Researcher: The target is a DprA winged helix domain-containing protein from unclassified Acidobacteriota: MQAEKPEAEQRNLLVAAALNGSEKKLYELLNTEEPLVIDDIVERSGLNSSEVLATLFTLEMKGIIRQLPGKQFSKVLL

The starting antibody Fv, numbered sequentially along each chain, is: VH: QVQLQESGPGLVAPSQSLSITCTVSGFSLTSYRVNWVRQPPGKGLEWLGMIMASGGTVYNSALKSRLSISKDNSKSQVFLKMNSLHTDDTARYYCARLVQFYLDYWGQGTTVTVSS VL: DIVLTQSPASLSASVGETVTITCRASGNINNTLAWYQQKQGKSPQLLVYYASRLADGVPSRFSGSGSGTQYSLKINSLQPDDFGSYYCQHIDNTLTFGGGTKLEIK

This is the structural model for those sequences.
């Protein structure tokens, strides 16, 4: 039985509700299981690369995403 | 289980430098952020700065010119250095882990007295 | 930068009383507010997150509320263990604490 999904999903909704436009857009593109490289994030978001980098920095500072080797990013595991 | 523990010099003379080490266990510094917070005797909490999992740093703007935060991921250690000490820098110094906007685990703190 | 203003700065109360302390933000913080409890001689501990959610193990006599710029922590039926200091906190481009509220036994 996979009863733990509701807790993680609720945490994700709380985080997303606390974020503004670009922050929320990038947060919702990411996931905990499959990290994305910066180039994919730029392509999928439609934001320019400087805006993506600045937004990822802010999200990392807030402790809701993490950077992995190879310039990859994912949501923080709970 | 997550733990943080500060280790510092205790007593330091004015104009010298302060170095404090935060040793962590139960989590990886490559995945989590660590913050430094101080508390002068009888006063409130003051955020000093943060080192992110990526190694990036953010500092309290009032103290930025005197602060340096670094880490050694393989030793699970975060370092705080503060230059040009004043007696007003006398405080209990904490390290704390940040997760999702909030400081969920704190060290027990180490007291630093700046006195001649 | 967001400034957090706590009131009162200190408060005396008896065991069994209900108290409310407040935290006002200089701008909308979208419920990204935490409360910390610091007992005498101890490290701060997370008490409330997302303005109203209790951290694990926190008794239900604690409750957080508010939105926008106005937030409160309410403690029902004060126990001896509740005396100490309380801090609110927000993070955006910097991490900011309120000035604190010292809760003392009357």
């Amino acid at each position: 039985m996979q009863a733990e999904k509701p807790e993680a999903e609720q945490r994700n909704l709380l985080v997303a509700a606390a974020l503004n436009g670009s922050e929320k857009k990038l947060y919702e593109l990411l996931n905990t299981e499959e990290p994305l490289v910066i180039d994919d994030i730029v392509e999928r978001s439609g934001l320019n690369s400087s805006e993506v980098l600045a937004t990822l920095f802010t999200l990392e500072m807030k402790g809701i995403i993490r950077q992995l080797p190879g310039k990859q990013f994912s949501k923080v595991l709970l | 289980q997550v733990q943080l523990q500060e280790s510092g010099p205790g007593l330091v003379a004015p104009s010298q430098s302060l170095s404090i080490t935060c040793t962590v266990s139960g989590f990886s510094l490559t995945s989590y952020r660590v913050n430094w917070v101080r508390q002068p005797p009888g006063k409130g909490l003051e955020w000093l700065g943060m080192i992110m999992a990526s190694g990036g740093t953010v500092y309290n703007s009032a103290l930025k010119s005197r602060l340096s935060i670094s880490k050694d991921n393989s030793k699970s250690q975060v370092f705080l250095k503060m230059n040009s000490l004043h007696t007003d820098d006398t405080a209990r110094y904490y390290c704390a882990r940040l997760v999702q906007f909030y400081l969920d685990y704190w060290g027990q703190g180490t007291t630093v007295t700046v006195s001649s | 930068d967001i400034v957090l203003t706590q009131s009162p700065a200190s408060l005396s109360a008896s065991v069994g009383e209900t108290v409310t302390i407040t935290c006002r933000a200089s701008g909308n913080i979208n419920n990204t507010l935490a409360w910390y409890q610091q007992k005498q001689g101890k490290s701060p501990q997370l008490l409330v997150y997302y303005a109203s959610r209790l951290a694990d193990g926190v008794p239900s006599r604690f409750s957080g509320s508010g939105s926008g710029t106005q937030y409160s922590l309410k403690i029902n039926s004060l126990q001896p263990d509740d005396f100490g200091s309380y801090y609110c906190q927000h993070i955006d481009n910097t991490l900011t604490f309120g000035g604190g509220t010292k809760l003392e036994i009357k």

Modeller: All structures and binding effects here are computed, and only experiments could confirm them.

Researcher: VH and VL in hand, tell me whether VL Tyr49Ser affects binding. This framework tyrosine rests against target Arg11.

Modeller: It seems to: predicted binding weakens. The variant has no reliable pose, but serine is probably too short to cover the arginine.

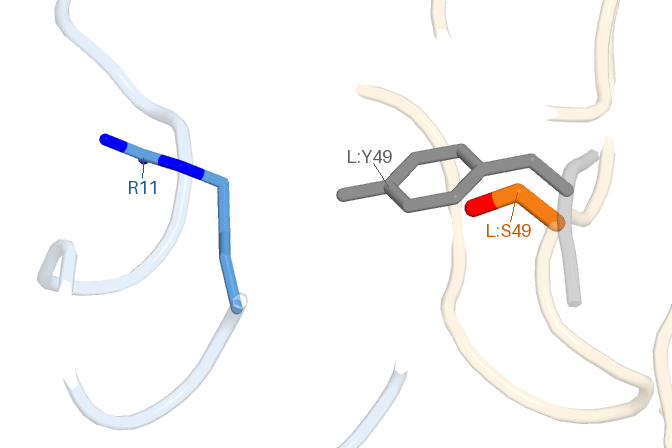
VL Tyr49Ser beside target Arg11, with the old side chain gray, the new one orange and target residues blue. In every panel, a dashed line is a polar contact in that particular model; the description keeps to bonds found in a majority of the models.

Researcher: Can I order VH Thr30Tyr, Ser54Lys and Val58Leu without losing binding? In CDR-H1, Thr30 grazes target Gln67. In CDR-H2, Ser54 hydrogen-bonds to target Glu60 and touches Gln67, while Val58 meets target Phe57 and Met61.

Modeller: No, binding likely drops sharply. No dependable pose emerges; losing serine's hydroxyl bond to the glutamate is one possible cause.

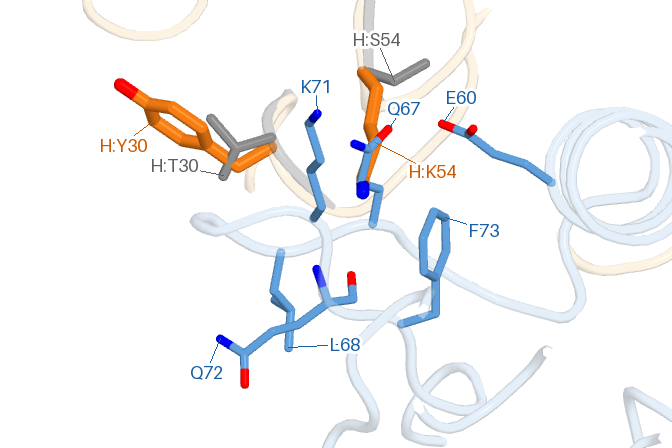
VH Ser54Lys and Thr30Tyr, laid onto the parent's pose, near target Glu60 and Gln67.

Researcher: Would VH Tyr32Val, Gln100Ile and Phe101Val make the complex more or less stable? Tyr32 brushes target Leu77. In CDR-H3, Gln100 contacts target Ile64 and Leu78, Phe101 sits among target Val15, Leu19, Lys62 and Ile64, and both make backbone hydrogen bonds.

Modeller: Much less stable, by prediction. The new contacts are uncertain, though valine may underfill the ring's largely hydrophobic site.

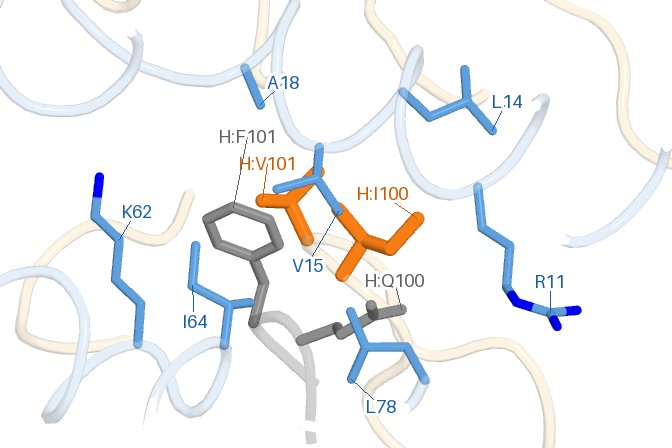
VH Gln100Ile and Phe101Val near target Val15, Lys62, Ile64 and Leu78.

Researcher: Would I regret ordering VH Val58His and Phe101Val with VL Asn30Tyr? The VH residues hold those same hydrophobic contacts, and VL Asn30 skims target Ala18.

Modeller: Probably; modelled binding gets worse. Without a trustworthy pose, I can only suspect poorer packing at the VH sites.

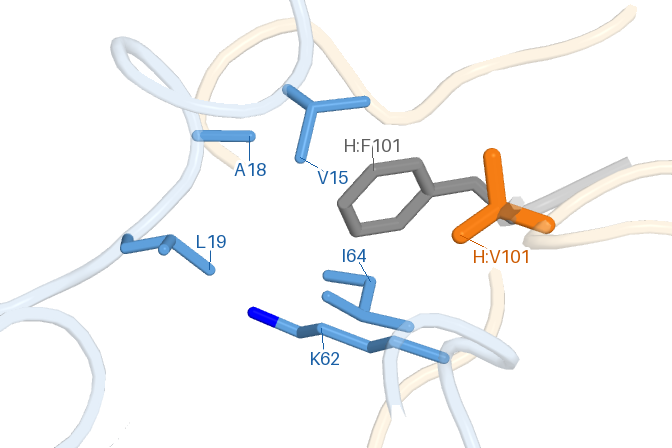
VH Phe101Val among target Val15, Leu19, Lys62 and Ile64.

Researcher: Are VH Leu98Phe and VL Tyr50Lys likely to make the binder stickier? The leucine lies against target Lys62, the tyrosine against target Leu14.

Modeller: No, likely far less sticky. The pose is unresolved, but phenylalanine might crowd its site, and a charged lysine may cover leucine poorly.

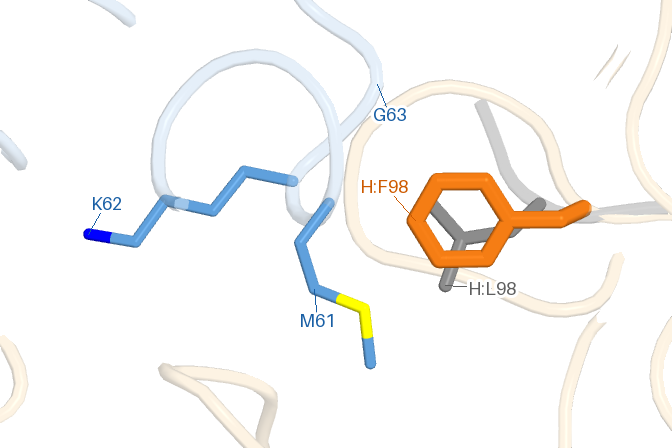
VH Leu98Phe beside target Met61, Lys62 and Gly63.

Researcher: Is the interaction likely to be reinforced by VH Leu98Thr and Phe101Ala? Both original side chains touch target Lys62.

Modeller: No, likely undermined. There is no convincing pose, though both substitutions remove hydrophobic bulk that presumably matters. The starting design remains the parent.

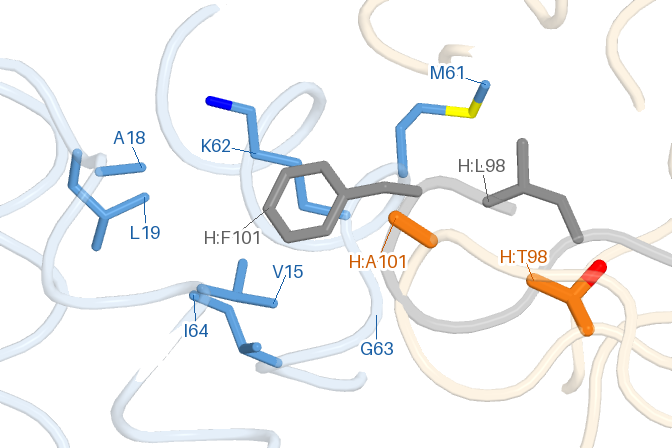
VH Phe101Ala and Leu98Thr near target Val15, Lys62 and Ile64.

Researcher: Tell me whether VH Ala53Lys and Ser54Asn affect binding. Ala53 only just reaches target Glu60, which Ser54 holds through backbone and side chain.

Modeller: They seem to: computed binding weakens greatly. The placement is unclear; perhaps this turn needs small residues to approach the carboxylate.

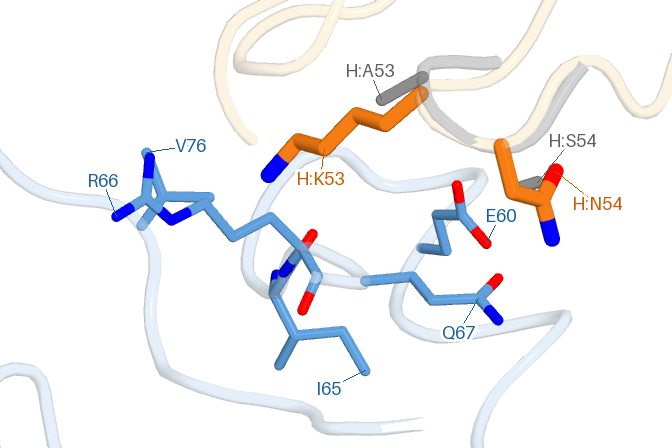
VH Ser54Asn and Ala53Lys, laid onto the parent's pose, near target Glu60 and Gln67.

Researcher: Can I safely order VH Phe101Met with VL Thr32Asn? The phenylalanine occupies the site by target Val15 and Ile64, and the CDR-L1 threonine contacts target Ala18.

Modeller: Yes, binding should improve, and both enter the parent. VH Met101 keeps the backbone bond to target Lys62 and contacts Val15, Ala18, Lys62 and Ile64, while VL Asn32 merely brushes target Ala18. VH Tyr102 gains a hydrogen bond to target Arg11, and VL Ile91 reaches target Lys62. Flexible methionine may fit more comfortably, but this round isolates neither substitution.

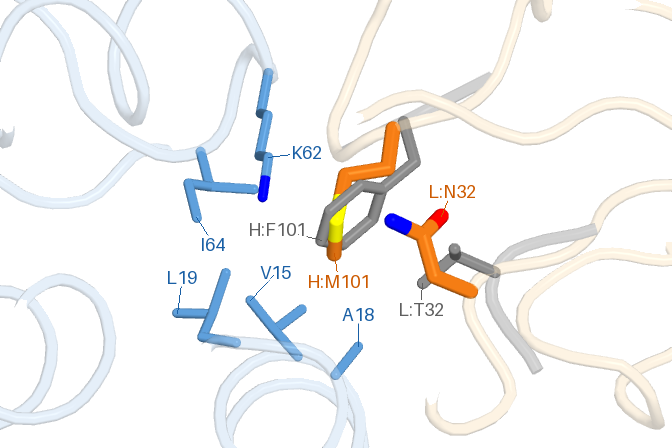
VH Phe101Met and VL Thr32Asn near target Val15, Ala18, Lys62 and Ile64.

Researcher: With VH Ser31Glu, VH Gln100Tyr and VL Asn93Lys, would the complex be more or less stable? In this parent, the serine grazes target Arg66, and the asparagine target Thr58 and Met61. The glutamine hydrogen-bonds to target Arg11 and Gly63 and touches Ile64 and Leu78.

Modeller: Much more stable in the model, so all three carry forward. VH Tyr100 retains those hydrogen bonds, lies against target Arg11, Val76 and Leu78, and bonds to Leu78's backbone. The other two hardly touch the target. VL Asp92 gains a salt bridge to target Lys62, while VL Tyr49 loses target Arg11. A ring with a polar tip plausibly suits this mixed surface, though the gain belongs to the set.

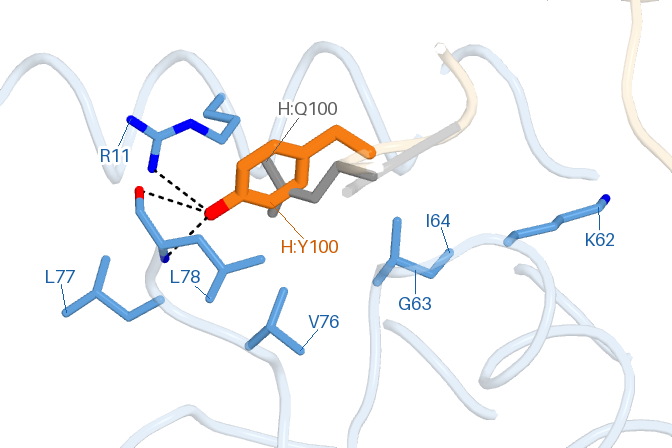
VH Gln100Tyr among target Arg11, Gly63, Val76 and Leu78.

Researcher: Is VH Arg33Asn something I'd regret ordering? This CDR-H1 arginine hydrogen-bonds to the target backbone at Glu60 and Ile65 and rests on Gly63.

Modeller: No, it improves predicted binding and joins the parent. VH Asn33 bonds to the target backbone at Glu60 and Met61. VH Glu31 gains a salt bridge with target Arg66, and VH Tyr32 shifts from target Leu78 to Val76, although VH Tyr100 loses its bond to target Leu78. A short, neutral amide may satisfy the backbone without bringing positive charge near target Arg66.

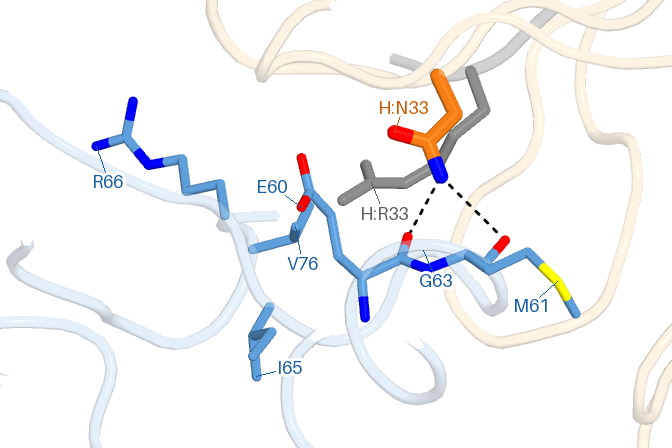
VH Arg33Asn beside target Glu60, Met61, Ile65 and Arg66.

Researcher: Is VH Tyr100Lys likely to make the binder stickier? The tyrosine now contacts target Val15, Ile64, Val76 and Leu78, and bonds to the target backbone at Lys62, Gly63 and Val76.

Modeller: No, likely less sticky. Lysine keeps those hydrophobic neighbours and adds a hydrogen bond to target Asn12, but loses the bonds to Lys62 and Val76. VH Tyr32 also lets go of target Val76 and Leu77, suggesting that the rigid ring at position 100 steadies its surroundings.

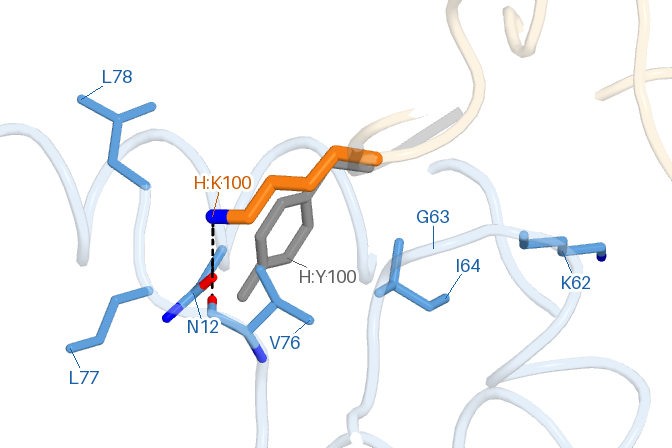
VH Tyr100Lys near target Asn12, Ile64, Val76 and Leu78.

Researcher: Would VH Val99Ser and Tyr102Ser reinforce the interaction? The valine presses against target Leu78, which the tyrosine lightly touches.

Modeller: No, it is likely badly undermined. Neither serine keeps a lasting contact, and VH Glu31 loses its salt bridge. Small polar side chains probably leave target Leu78 poorly covered.

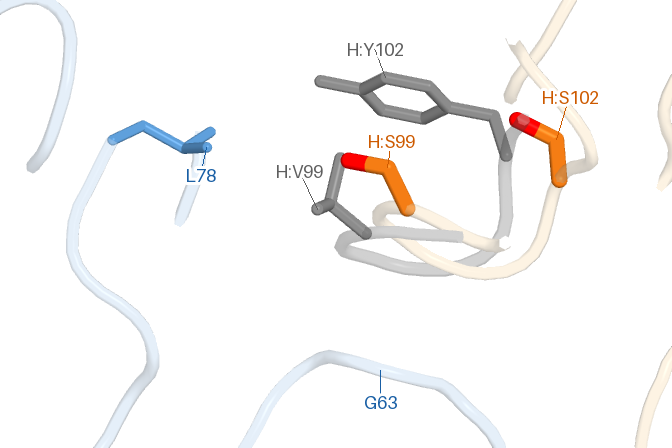
VH Val99Ser and Tyr102Ser near target Gly63 and Leu78.

Researcher: Tell me whether VH Tyr100Arg with VL Arg53Ser affects binding. The tyrosine spans target Val15 and Val76; the CDR-L2 arginine bonds to target Gln10 and lies along Leu14.

Modeller: It seems to: predicted binding weakens. VH Arg100 loses target Val15 and Val76 and sits close to Arg11, while VL Ser53 scarcely reaches target Leu14. Charge repulsion and lost packing could both contribute.

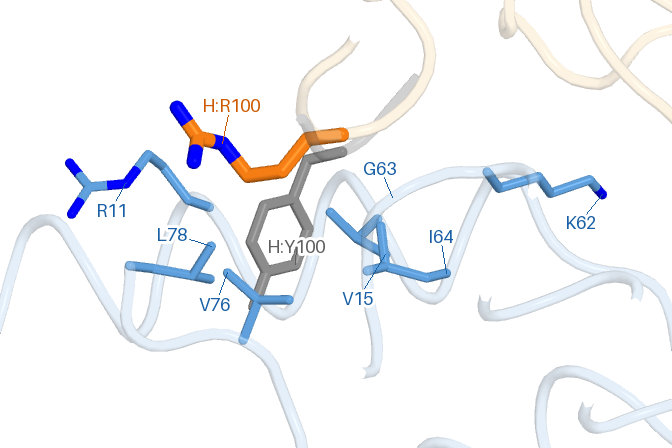
VH Tyr100Arg near target Arg11, Val15, Ile64 and Val76.

Researcher: Can I order VH Thr57Ser, VH Tyr100Asp and VL Arg53Lys without worry? The threonine has no persistent target contact; the others touch what I just described.

Modeller: No, binding likely drops steeply. VH Asp100 forms a salt bridge with target Arg11 but gives up the ring's packing. VL Lys53 keeps target Leu14 and loses Gln10. Complementary charge apparently cannot make up for these losses.

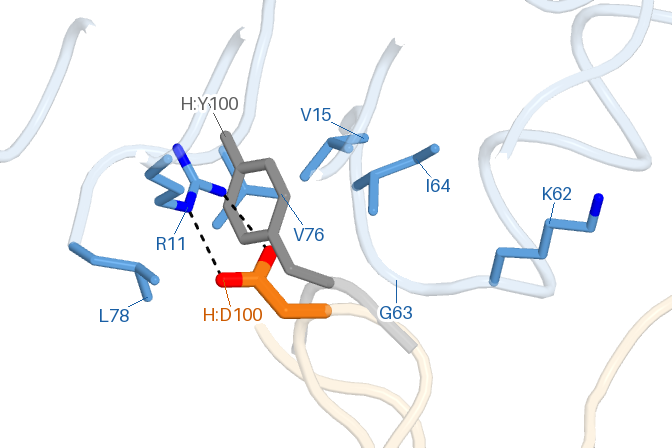
VH Tyr100Asp near target Arg11, Gly63, Val76 and Leu78.

Researcher: Would VH Ala53Lys, VH Ser54Lys and VL Tyr50Thr leave the complex more or less stable? The alanine skims target Glu60, the serine bonds to it, and the tyrosine covers target Leu14 and Val15.

Modeller: Far less stable, as computed. VH Lys53 bonds to target Ile65's backbone and VH Lys54 meets target Gln67, but the serine's bonds to Glu60 vanish. VL Thr50 only grazes target Leu14. The lysines may simply be too long to pair with the glutamate, and the missing ring could add to the cost.

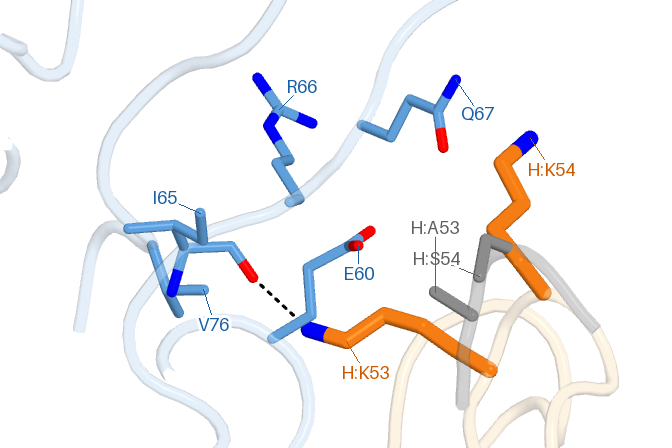
VH Ser54Lys and Ala53Lys near target Glu60, Ile65 and Gln67.

Researcher: Would I regret VH Val58Met, VH Met101Trp and VL Tyr50Ile? The valine contacts target Phe57 and Met61; the methionine, target Val15, Leu19, Lys62 and Ile64; the tyrosine, target Leu14 and Val15.

Modeller: Probably; predicted binding gets much worse. VH Met58 keeps its partners, VH Trp101 trades target Leu19 for Ala18, and VL Ile50 loses target Val15. CDR-H1 loses contacts too. Bulky tryptophan may displace the binder, though the contacts don't settle the cause.

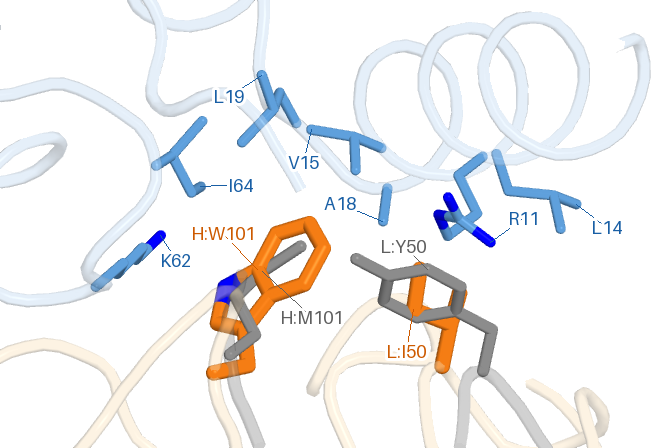
VH Met101Trp and VL Tyr50Ile near target Leu14, Val15, Ala18 and Leu19.

Researcher: Which design comes out best?

Modeller: The parent carrying VH Ser31Glu, Arg33Asn, Gln100Tyr and Phe101Met, with VL Thr32Asn and Asn93Lys. It has a confidently modelled interface and is predicted to bind far better than the start: VH: QVQLQESGPGLVAPSQSLSITCTVSGFSLTEYNVNWVRQPPGKGLEWLGMIMASGGTVYNSALKSRLSISKDNSKSQVFLKMNSLHTDDTARYYCARLVYMYLDYWGQGTTVTVSS VL: DIVLTQSPASLSASVGETVTITCRASGNINNNLAWYQQKQGKSPQLLVYYASRLADGVPSRFSGSGSGTQYSLKINSLQPDDFGSYYCQHIDKTLTFGGGTKLEIK

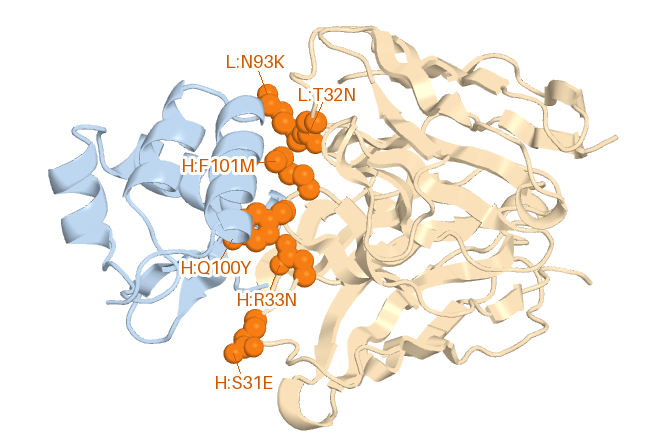
The final complex, with the target pale blue, the binder pale orange and side chains that differ from the start as orange spheres.

Researcher: What does this target want from a binder?

Modeller: The predictions favor a CDR-H3 that pairs with the target backbone at Lys62 and Gly63 and covers the nearby hydrophobic surface. That means tyrosine at VH 100, a medium-sized hydrophobic residue such as methionine at VH 101, and aliphatic VH Leu98 and Val99 against target Lys62 and Leu78.

Around target Glu60, they favor compact hydrogen-bonding residues, VH Asn33 and Ser54. Hydrophobic VH Met50, Met52 and Val58 cover the patch formed by target Phe57 and Met61, while VL Tyr50 and Arg53 cover target Leu14. Acidic VH Glu31 and VL Asp92 pair with target Arg66 and Lys62, respectively.

They disfavor charge at VH 100, small or very bulky residues at VH 101, longer residues at VH 53 and 54, serines at VH 99 and 102, and removing the rings at VL 49 and 50. Most of those warnings come from combined substitutions; only VH 33, VH 100 and VL 49 have evidence from single ones.